# Substitutions in a minibinder for a bacterial flavin reductase-like protein

A loop tryptophan, with its broad indole ring, is the most distinctive residue at this site on a bacterial flavin reductase like domain-containing protein. The site also holds a second tryptophan, tyrosines, histidines and several charged residues. All structures and outcomes here are computed, so experiments might tell a different story.

Target sequence: MGKQYWKPGNMLYPVPVVMVSCQREGEKPNIITAAWCGTTSSTPAMLYVSIRPERYSHGIISETKEFVVNLVNRDLVFATDYCGVKSGRDVDKYKEMNLTPLPSKQIAAPGIEESPVNLECRVVDIKSLGSHDMFLAEVVGVTVDDHYMDETGKFNLNQTGLVAYSHGEYFELGEKLGKFGYSVKKPDKKRR

Starting minibinder, 63 residues: SEALFDAFAKAARDAYEPYALEVAEKLAKQTGGDPREIFEDPSGKLERLIDKLRPLYRKLMGQ

Here is the predicted structure of the unmutated complex.
């Protein structure tokens, strides 16, 4: 069984897919889909999103230094694809996708109420990488949908139907295959 | 007011979108590339062309 050698390319998949919301003061809010994003730090909590300079939201976020990352579940996949294809210059994406702006607590940019998790972000740096600019940001607030809280107060993130993007296609997370540490955890026996 | 130019820009994007999506799908199958990124590159070129045309429109209408 052989291997093929390919030219350099973007083959790091699967990746998260998120809806990034933003708003200039006095204007309607906008949404852009980002798949090239990820967590970069735990203390302080930080993430990045990569956005092409030609996209409408790039200018908005560059000016305001604020955005919300809205996690995508199975119910939001159609809206996520729409917000990745259409330009906010032409359409009101909240209105067209029947999404509700959610006022943020720490920033002016609203989130998306229908999202199970909203991450309020402040930009700390913008790095030009070629085709994309990477917006590095601190997470300054988190809202979770209490529909996914159980009776003990636990937020069941993995029951929200989270979606990944992989090479042109959207997939809900499959069956749980294990939990962190299971490969090295010894059976509980006789600890005294 | 640039309402006529904005309408022209929207029409150009709308006309280009189905072509860009078709090309993205076909090239992704041929090259193993990501159809979303293939779609965005020519869409970005269209935006740069629109940006170049806007000052020409202003000169025509604002002189």
């Amino acid at each position: 069984m052989g291997k093929q050698y390919w030219k350099p390319g973007n083959m790091l998949y699967p990746v998260p897919v998120v809806m990034v919301s933003c708003q200039r003061e006095g204007e309607k809010p906008n949404i852009i889909t980002a798949a090239w994003c990820g967590t970069t730090s735990s203390t302080p909590a930080m993430l990045y999103v990569s956005i092409r300079p030609e996209r409408y939201s790039h200018g908005i976020i560059s000016e305001t230094k604020e955005f919300v990352v809205n996690l995508v579940n199975r119910d939001l996949v159609f809206a996520t694809d729409y917000c990745g294809v259409k330009s906010g210059r032409d359409v009101d994406k909240y209105k067209e996708m029947n999404l509700t702006p959610l006022p943020s607590k720490q920033i002016a940019a609203p989130g998306i109420e229908e999202s199970p998790v909203n991450l309020e972000c402040r930009v700390v740096d913008i790095k030009s990488l070629g085709s994309h600019d990477m917006f590095l940001a601190e997470v300054v607030g988190v809202t979770v949908d209490d529909h996914y809280m159980d009776e003990t107060g636990k937020f069941n993130l993995n029951q929200t139907g989270l979606v990944a993007y992989s090479h042109g296609e959207y997939f809900e997370l499959g069956e749980k295959l294990g939990k962190f540490g299971y490969s090295v955890k010894k059976p509980d026996k006789k600890r005294r | 007011s640039e309402a006529l130019f904005d309408a022209f820009a929207k029409a150009a994007r709308d006309a280009y979108e189905p072509y860009a999506l078709e090309v993205a799908e076909k090239l992704a199958k041929q090259t193993g590339g990501d159809p979303r990124e293939i779609f965005e590159d020519p869409s970005g070129k269209l935006e740069r062309l629109i940006d170049k045309l806007r000052p020409l429109y202003r000169k025509l209408m604002g002189q």

Each variant is made from the best design so far, called the working design, and compared with it.

## Glu40Gln

Binder Glu40 lies in helix 2, and its contacts are unknown because the starting design has no reliable placement on the target. Is Glu40Gln harmful or helpful to the complex?

Neither; it is predicted to be roughly neutral. The placement stays uncertain without the charge, and the substitution is dropped.

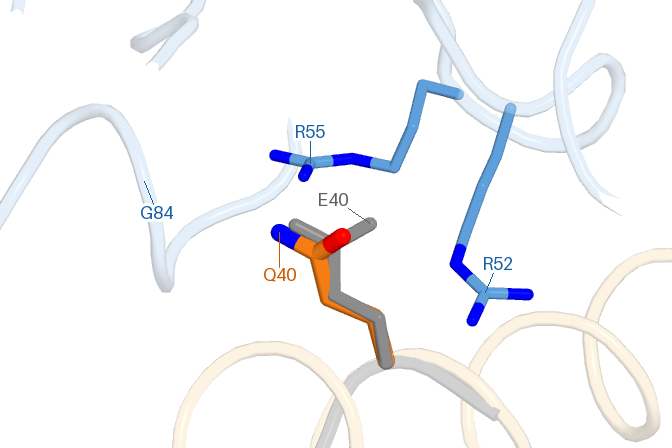
Glu40Gln near target Arg52, Arg55 and Gly84, with the old side chain gray, the new one orange and target residues blue. Throughout, dashed lines are the polar contacts of just the one model drawn; only those that persist from model to model count as bonds in the text.

## Arg48Lys

Binder Arg48, also in helix 2, has no known partner. If the working design acquires Arg48Lys, which way would binding move?

Probably nowhere; predicted binding stays flat. Trading one positive side chain for another leaves the docking unresolved, and arginine stays.

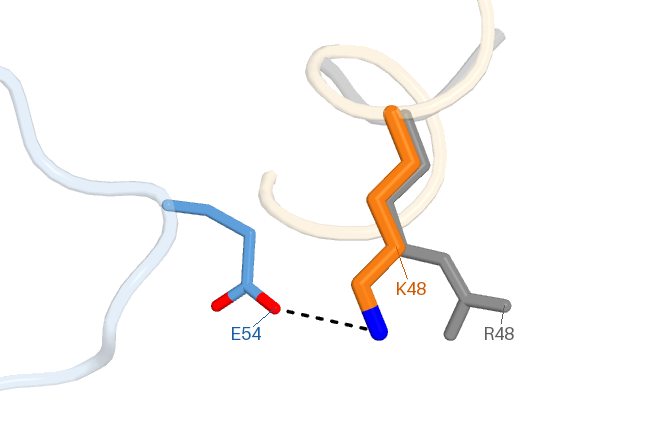
Arg48Lys with target Glu54.

## Gly33Phe

Binder Gly33 sits in the loop between the helices, its contacts likewise undefined. What's the likely effect of Gly33Phe?

Likely a loss in predicted binding, so glycine stays. No dependable complex explains this, though the loop may need a backbone shape that glycine adopts more easily.

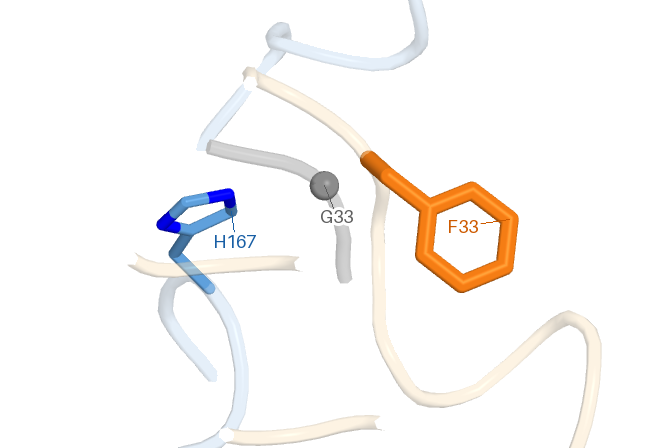
Gly33Phe with target His167.

## Lys29Gly/Arg36Met/Glu40Leu/Gln63Arg

Binder Lys29 is in helix 1, Arg36 and Glu40 in helix 2, and Gln63 at the chain's end, all without established contacts. Is Lys29Gly/Arg36Met/Glu40Leu/Gln63Arg harmful or helpful?

Roughly neutral in the prediction, and the set is not kept. This variant does settle on the target: Met36 rests against target Tyr165 and makes a backbone hydrogen bond to it, while Leu40 lies against target Arg52 and Arg55. Gly29 grazes target His167, and Arg63 has no lasting partner.

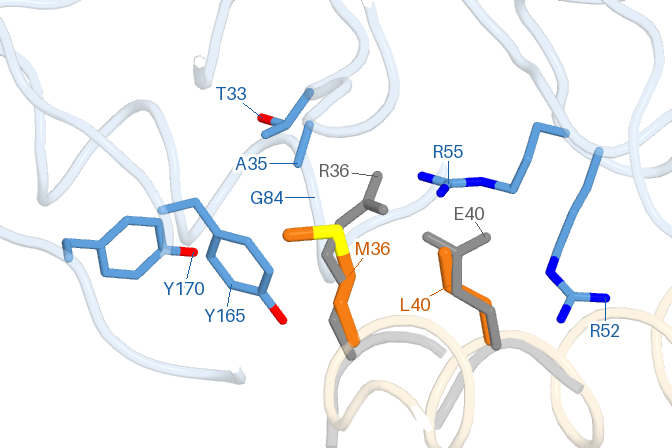
Arg36Met/Glu40Leu amid target residues including Arg52, Arg55 and Tyr165.

## Gly32His

Binder Gly32 is another loop residue with no assignable contacts. Were the working design to gain Gly32His, where would binding go?

Upward, the prediction says, and this becomes the working design. His32 lies against target Trp6, and its backbone hydrogen bonds to target His167. Giving the indole a ring to meet plausibly helps anchor the loop.

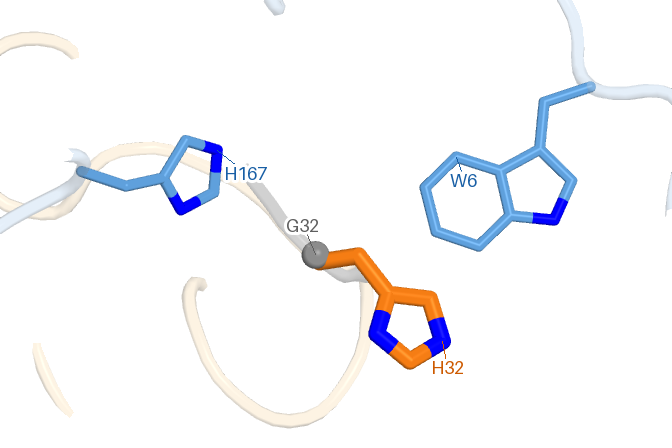
Gly32His with target Trp6 and His167.

## Glu40Gln alongside His32

Binder Glu40 now leans on target Arg52 and forms salt bridges with it and Arg55. What is Glu40Gln likely to do here?

No real change is predicted, and glutamate stays. Gln40 still touches Arg52 and hydrogen bonds to the backbone of target Gly84, perhaps offsetting the lost charge pairs.

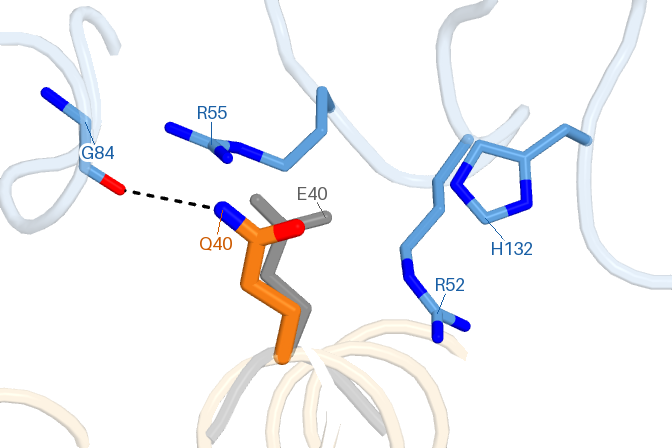
Glu40Gln with target Arg52, Arg55, Gly84 and His132.

## Ser43Met

Binder Ser43, in helix 2, makes no persistent contact with the target. Does Ser43Met harm or help the complex?

It helps, by a large predicted margin, and is carried forward. Met43 has no persistent target partner either, so the contacts do not explain the gain. Methionine favors helices more than serine does and might stabilize the binder's own fold.

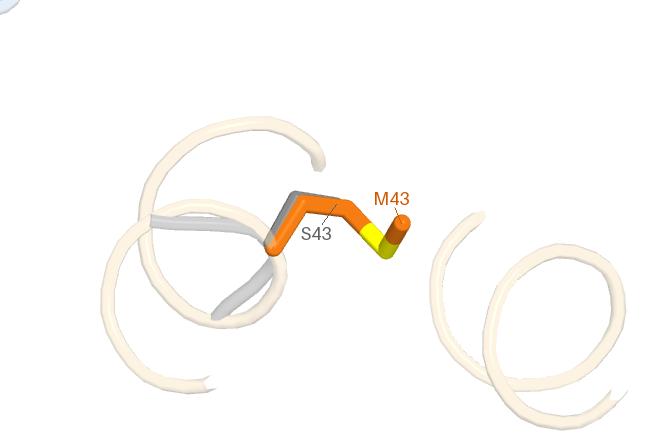
Ser43Met, with no target residue near enough to draw.

## Glu40Gln alongside His32 and Met43

Binder Glu40 still pairs with target Arg52 and Arg55. If this working design takes on Glu40Gln, which direction would binding move?

It is expected to stay flat, and the substitution is set aside. Gln40 rests against both arginines and hydrogen bonds to the target's Gly84 backbone, apparently an even trade.

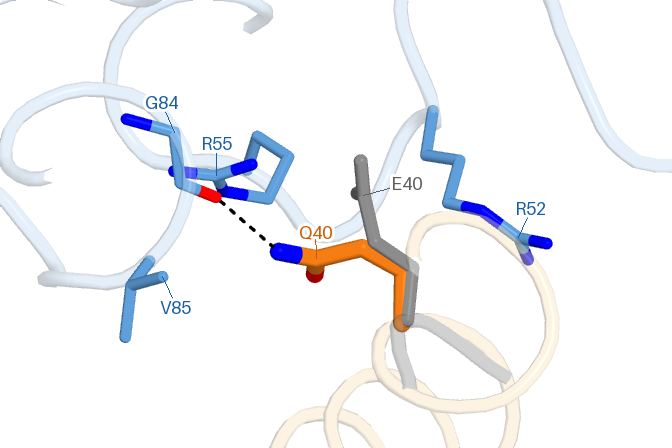
Glu40Gln with target Arg52, Arg55, Gly84 and Val85.

## Glu40Ala

What's the likely effect of Glu40Ala, which trims the same salt-bridging binder glutamate to a methyl group?

Likely no real change in computed binding, so the working design stands. Ala40 keeps only the contact with target Arg52. The salt bridges thus seem to add little, perhaps because pairing charges barely repays the cost of shedding their water.

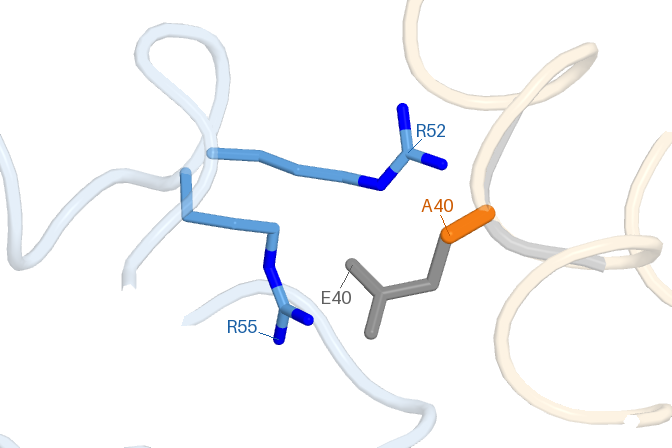
Glu40Ala with target Arg52 and Arg55.

## Glu17Ile/Leu27Glu/Glu40Gln/Pro42Met

In binder helix 1, Glu17 touches target Val85 and forms a salt bridge with Lys86, while Leu27 has no regular target partner. In helix 2, Glu40 pairs with the two arginines and Pro42 lacks a stable target contact. Is Glu17Ile/Leu27Glu/Glu40Gln/Pro42Met harmful or helpful?

Helpful, as modelled, and all four join the working design. Ile17 sits against Val85 and Gln40 against Arg52, while Glu27 and Met42 do not engage the target. Elsewhere, binder Asp14 takes over the Lys86 salt bridge, and binder Gly33 and Glu37 gain backbone hydrogen bonds to target His167 and Arg52, respectively. Binder Glu47 loses its packing against target Arg89, as does binder Arg48 against target Glu54.

Isoleucine is a natural hydrophobic match for valine, and removing proline may relax the helix, but no single substitution can be credited.

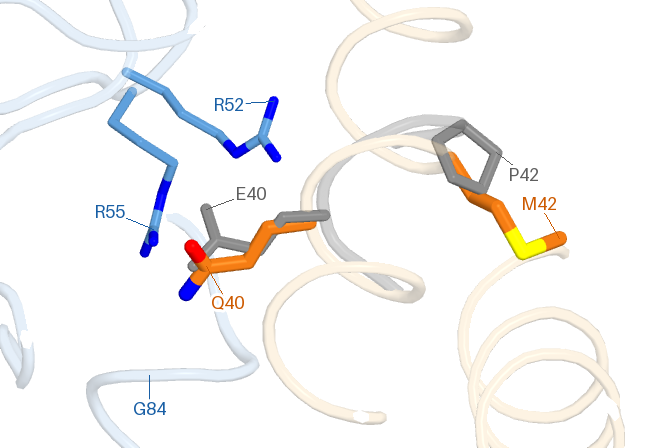
Glu40Gln/Pro42Met with target Arg52, Arg55 and Gly84.

## Asp34Ile

Asp34, in the binder loop, nestles against target Tyr13 and Tyr165 and hydrogen bonds to both. With Asp34Ile, which way would binding move?

Steeply downward, by prediction, so aspartate stays. Ile34 touches target Asn10 and Tyr13, but the tyrosine hydrogen bonds vanish, as does the bond from binder Gly33 to target His167. Nonpolar bulk appears to be a poor replacement for an acceptor here.

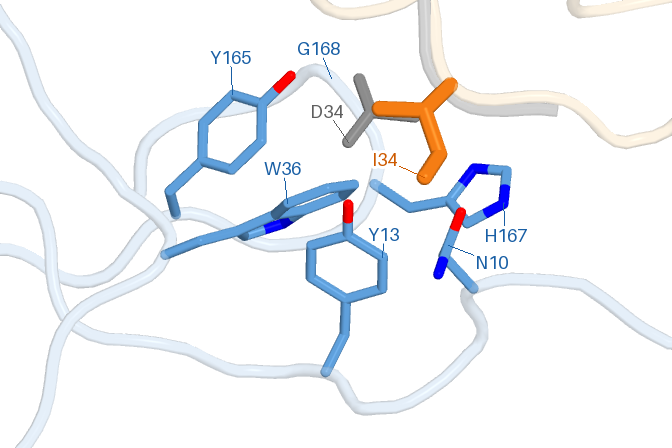
Asp34Ile amid target residues including Asn10, Tyr13, Tyr165 and His167.

## Lys10Met

Binder Lys10, in helix 1, lies against target Asp90. What is likely to follow from Lys10Met?

Little change in predicted binding, and lysine is retained. Met10 keeps the Asp90 contact, and binder Glu47 regains its packing against target Arg89. The positive charge seems dispensable.

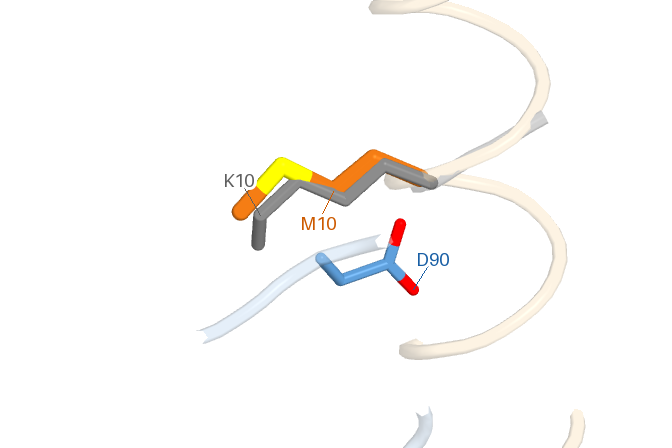
Lys10Met with target Asp90.

## Asp14Ser/Ala28Gly/Gln40Glu/Gly44Asp

In binder helix 1, Asp14 pairs with target Lys86 while lying near the like-charged Asp90, and Ala28 has no lasting target contact. In helix 2, Gln40 touches target Arg52 and Gly44 brushes target Glu54. Is Asp14Ser/Ala28Gly/Gln40Glu/Gly44Asp harmful or helpful?

Harmful, in the prediction, and the set is discarded. Ser14 and Gly28 hold no target contact. Glu40 forms a salt bridge with Arg52, and Asp44 with both Arg52 and Arg55, though it also presses against negative Glu54. Binder Gly33 loses its bond to target His167, while binder Arg36 no longer crowds target Arg55.

The lost Lys86 pairing, repulsion from Glu54 or a helix-loosening glycine could each outweigh the new salt bridges; their effects cannot be separated.

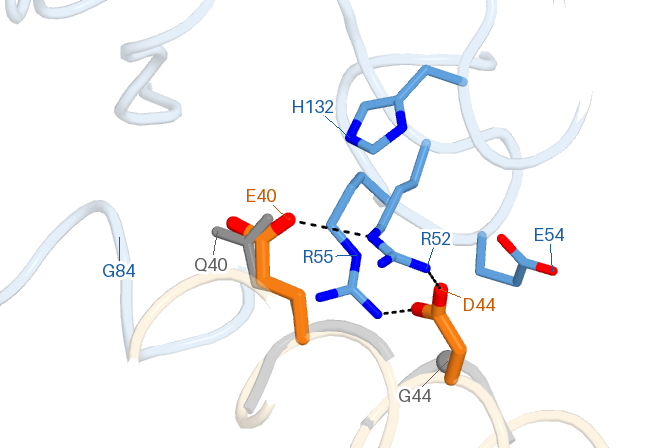
Gln40Glu/Gly44Asp with target residues including Arg52, Glu54 and Arg55.

## Gln40Asp

Binder Gln40 rests on target Arg52. Supposing the working design acquires Gln40Asp, where would binding go?

Probably nowhere, as computed, and glutamine stays. Asp40 keeps that contact and forms a salt bridge with target Arg55, which is no longer close to binder Arg36. Charge at position 40 again appears to matter little.

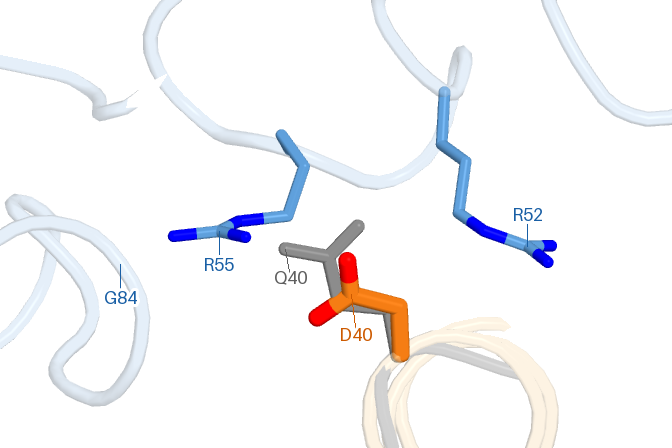
Gln40Asp with target Arg52, Arg55 and Gly84.

## Asp34Gly

What's the likely effect of Asp34Gly, which removes the binder side chain that hydrogen bonds to target Tyr13 and Tyr165?

A large loss in predicted binding, so it is rejected. Gly34 only skims target Tyr13 and His167. Since a bulky replacement and a tiny one both fare badly, the missing carboxylate is the likeliest common cause.

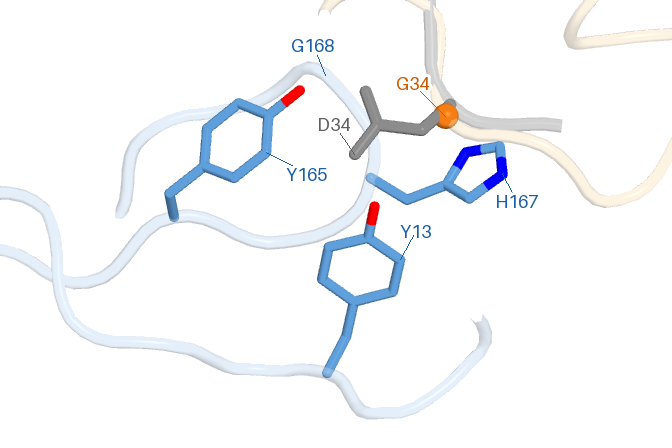
Asp34Gly with target Tyr13, Tyr165, His167 and Gly168.

## His32Leu

Binder His32 meets target Trp6 with its side chain and target His167 with its backbone. Does His32Leu harm or help?

It is predicted to harm the complex, and histidine stays. Leu32 keeps both interactions, and binder Pro35 gains contact with His167, so the contacts alone do not account for the loss. A flat ring may suit the indole better than a branched chain.

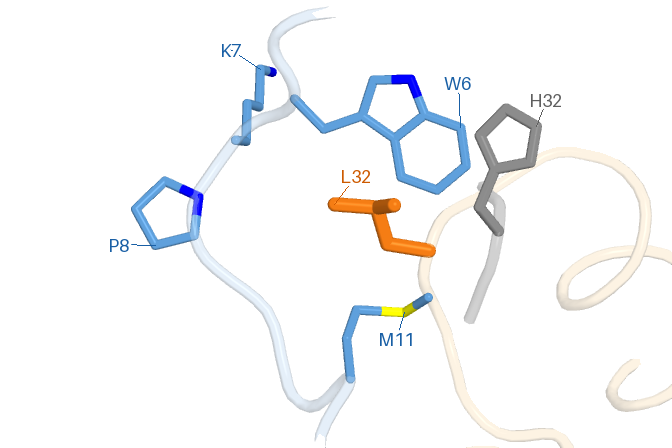
His32Leu with target Trp6, Lys7, Pro8 and Met11.

## Asp41Glu

Binder Asp41, in helix 2, forms a salt bridge with target Arg52. If Asp41Glu lengthens it, which direction would binding move?

Modelled binding stays level, and aspartate is kept. Glu41 only brushes Arg52, suggesting that this salt bridge contributes little.

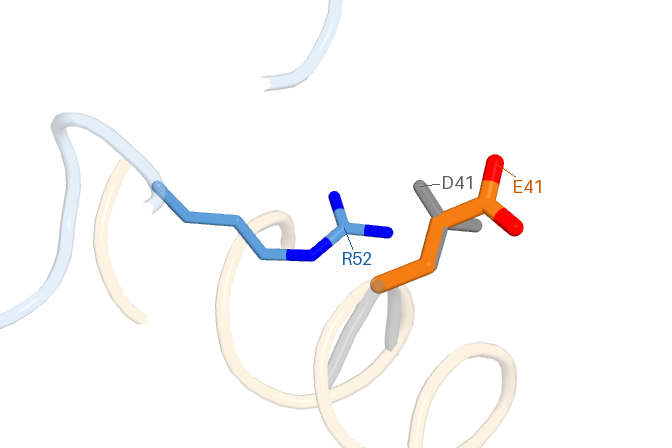
Asp41Glu with target Arg52.

## Asp41Gln

What is the likely effect of Asp41Gln, which neutralizes that same binder partner of target Arg52?

No real change is expected, and the working design stands. Gln41 scarcely reaches Arg52, which also loses its backbone hydrogen bond from binder Glu37 and its contact with binder Gln40. This patch appears to tolerate rearrangement.

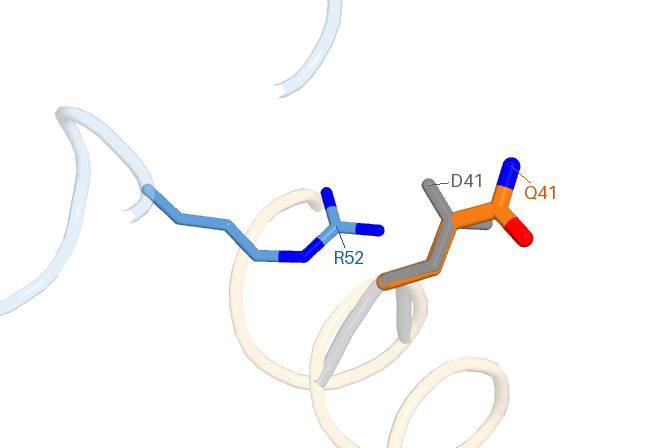
Asp41Gln with target Arg52.

## Glu17Ile/Leu27Glu/Gly32His/Glu40Gln/Pro42Met/Ser43Met

The best design overall carries these six substitutions. It is predicted to bind far better than the start, with a confidently modelled interface.

Final sequence: SEALFDAFAKAARDAYIPYALEVAEKEAKQTHGDPREIFQDMMGKLERLIDKLRPLYRKLMGQ

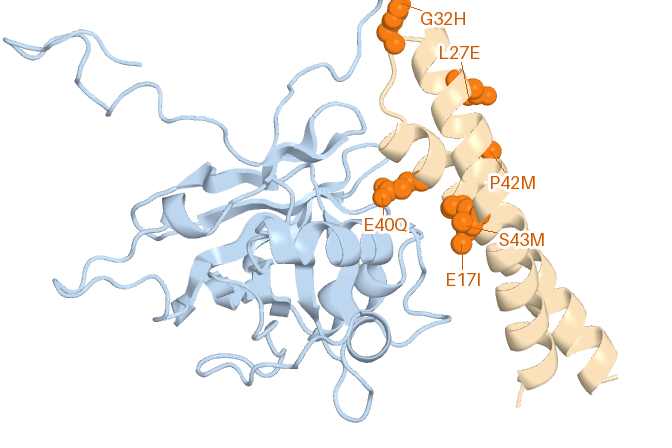
The whole final complex, with the target pale blue, the binder pale orange and side chains that differ from the start as orange spheres.

## What does this target want from a binder?

The predictions favor a binder loop fitted to the target's aromatic residues: aspartate at 34 to hydrogen bond with Tyr13 and Tyr165, histidine at 32 against Trp6, and glycine at 33, whose backbone bonds to His167. They strongly favor methionine over serine at 43, although it has no stable target contact. Isoleucine at 17, against target Val85, is supported only as part of a group.

Binder Arg13 and Asp14 pair with target Asp90 and Lys86, and binder Arg36, Glu37 and Phe39 rest against target Tyr165, Trp36 and Val85, respectively, but none is tested alone. Binder positions 10, 40 and 41 tolerate every single substitution tried, and extra salt bridges to target Arg52 and Arg55 bring no predicted gain.

The computed results argue most strongly against losing the carboxylate at 34. They also disfavor leucine at 32, phenylalanine at 33, and the combination Asp14Ser/Ala28Gly/Gln40Glu/Gly44Asp, which gives up the pairing with target Lys86 and sets an acid beside target Glu54.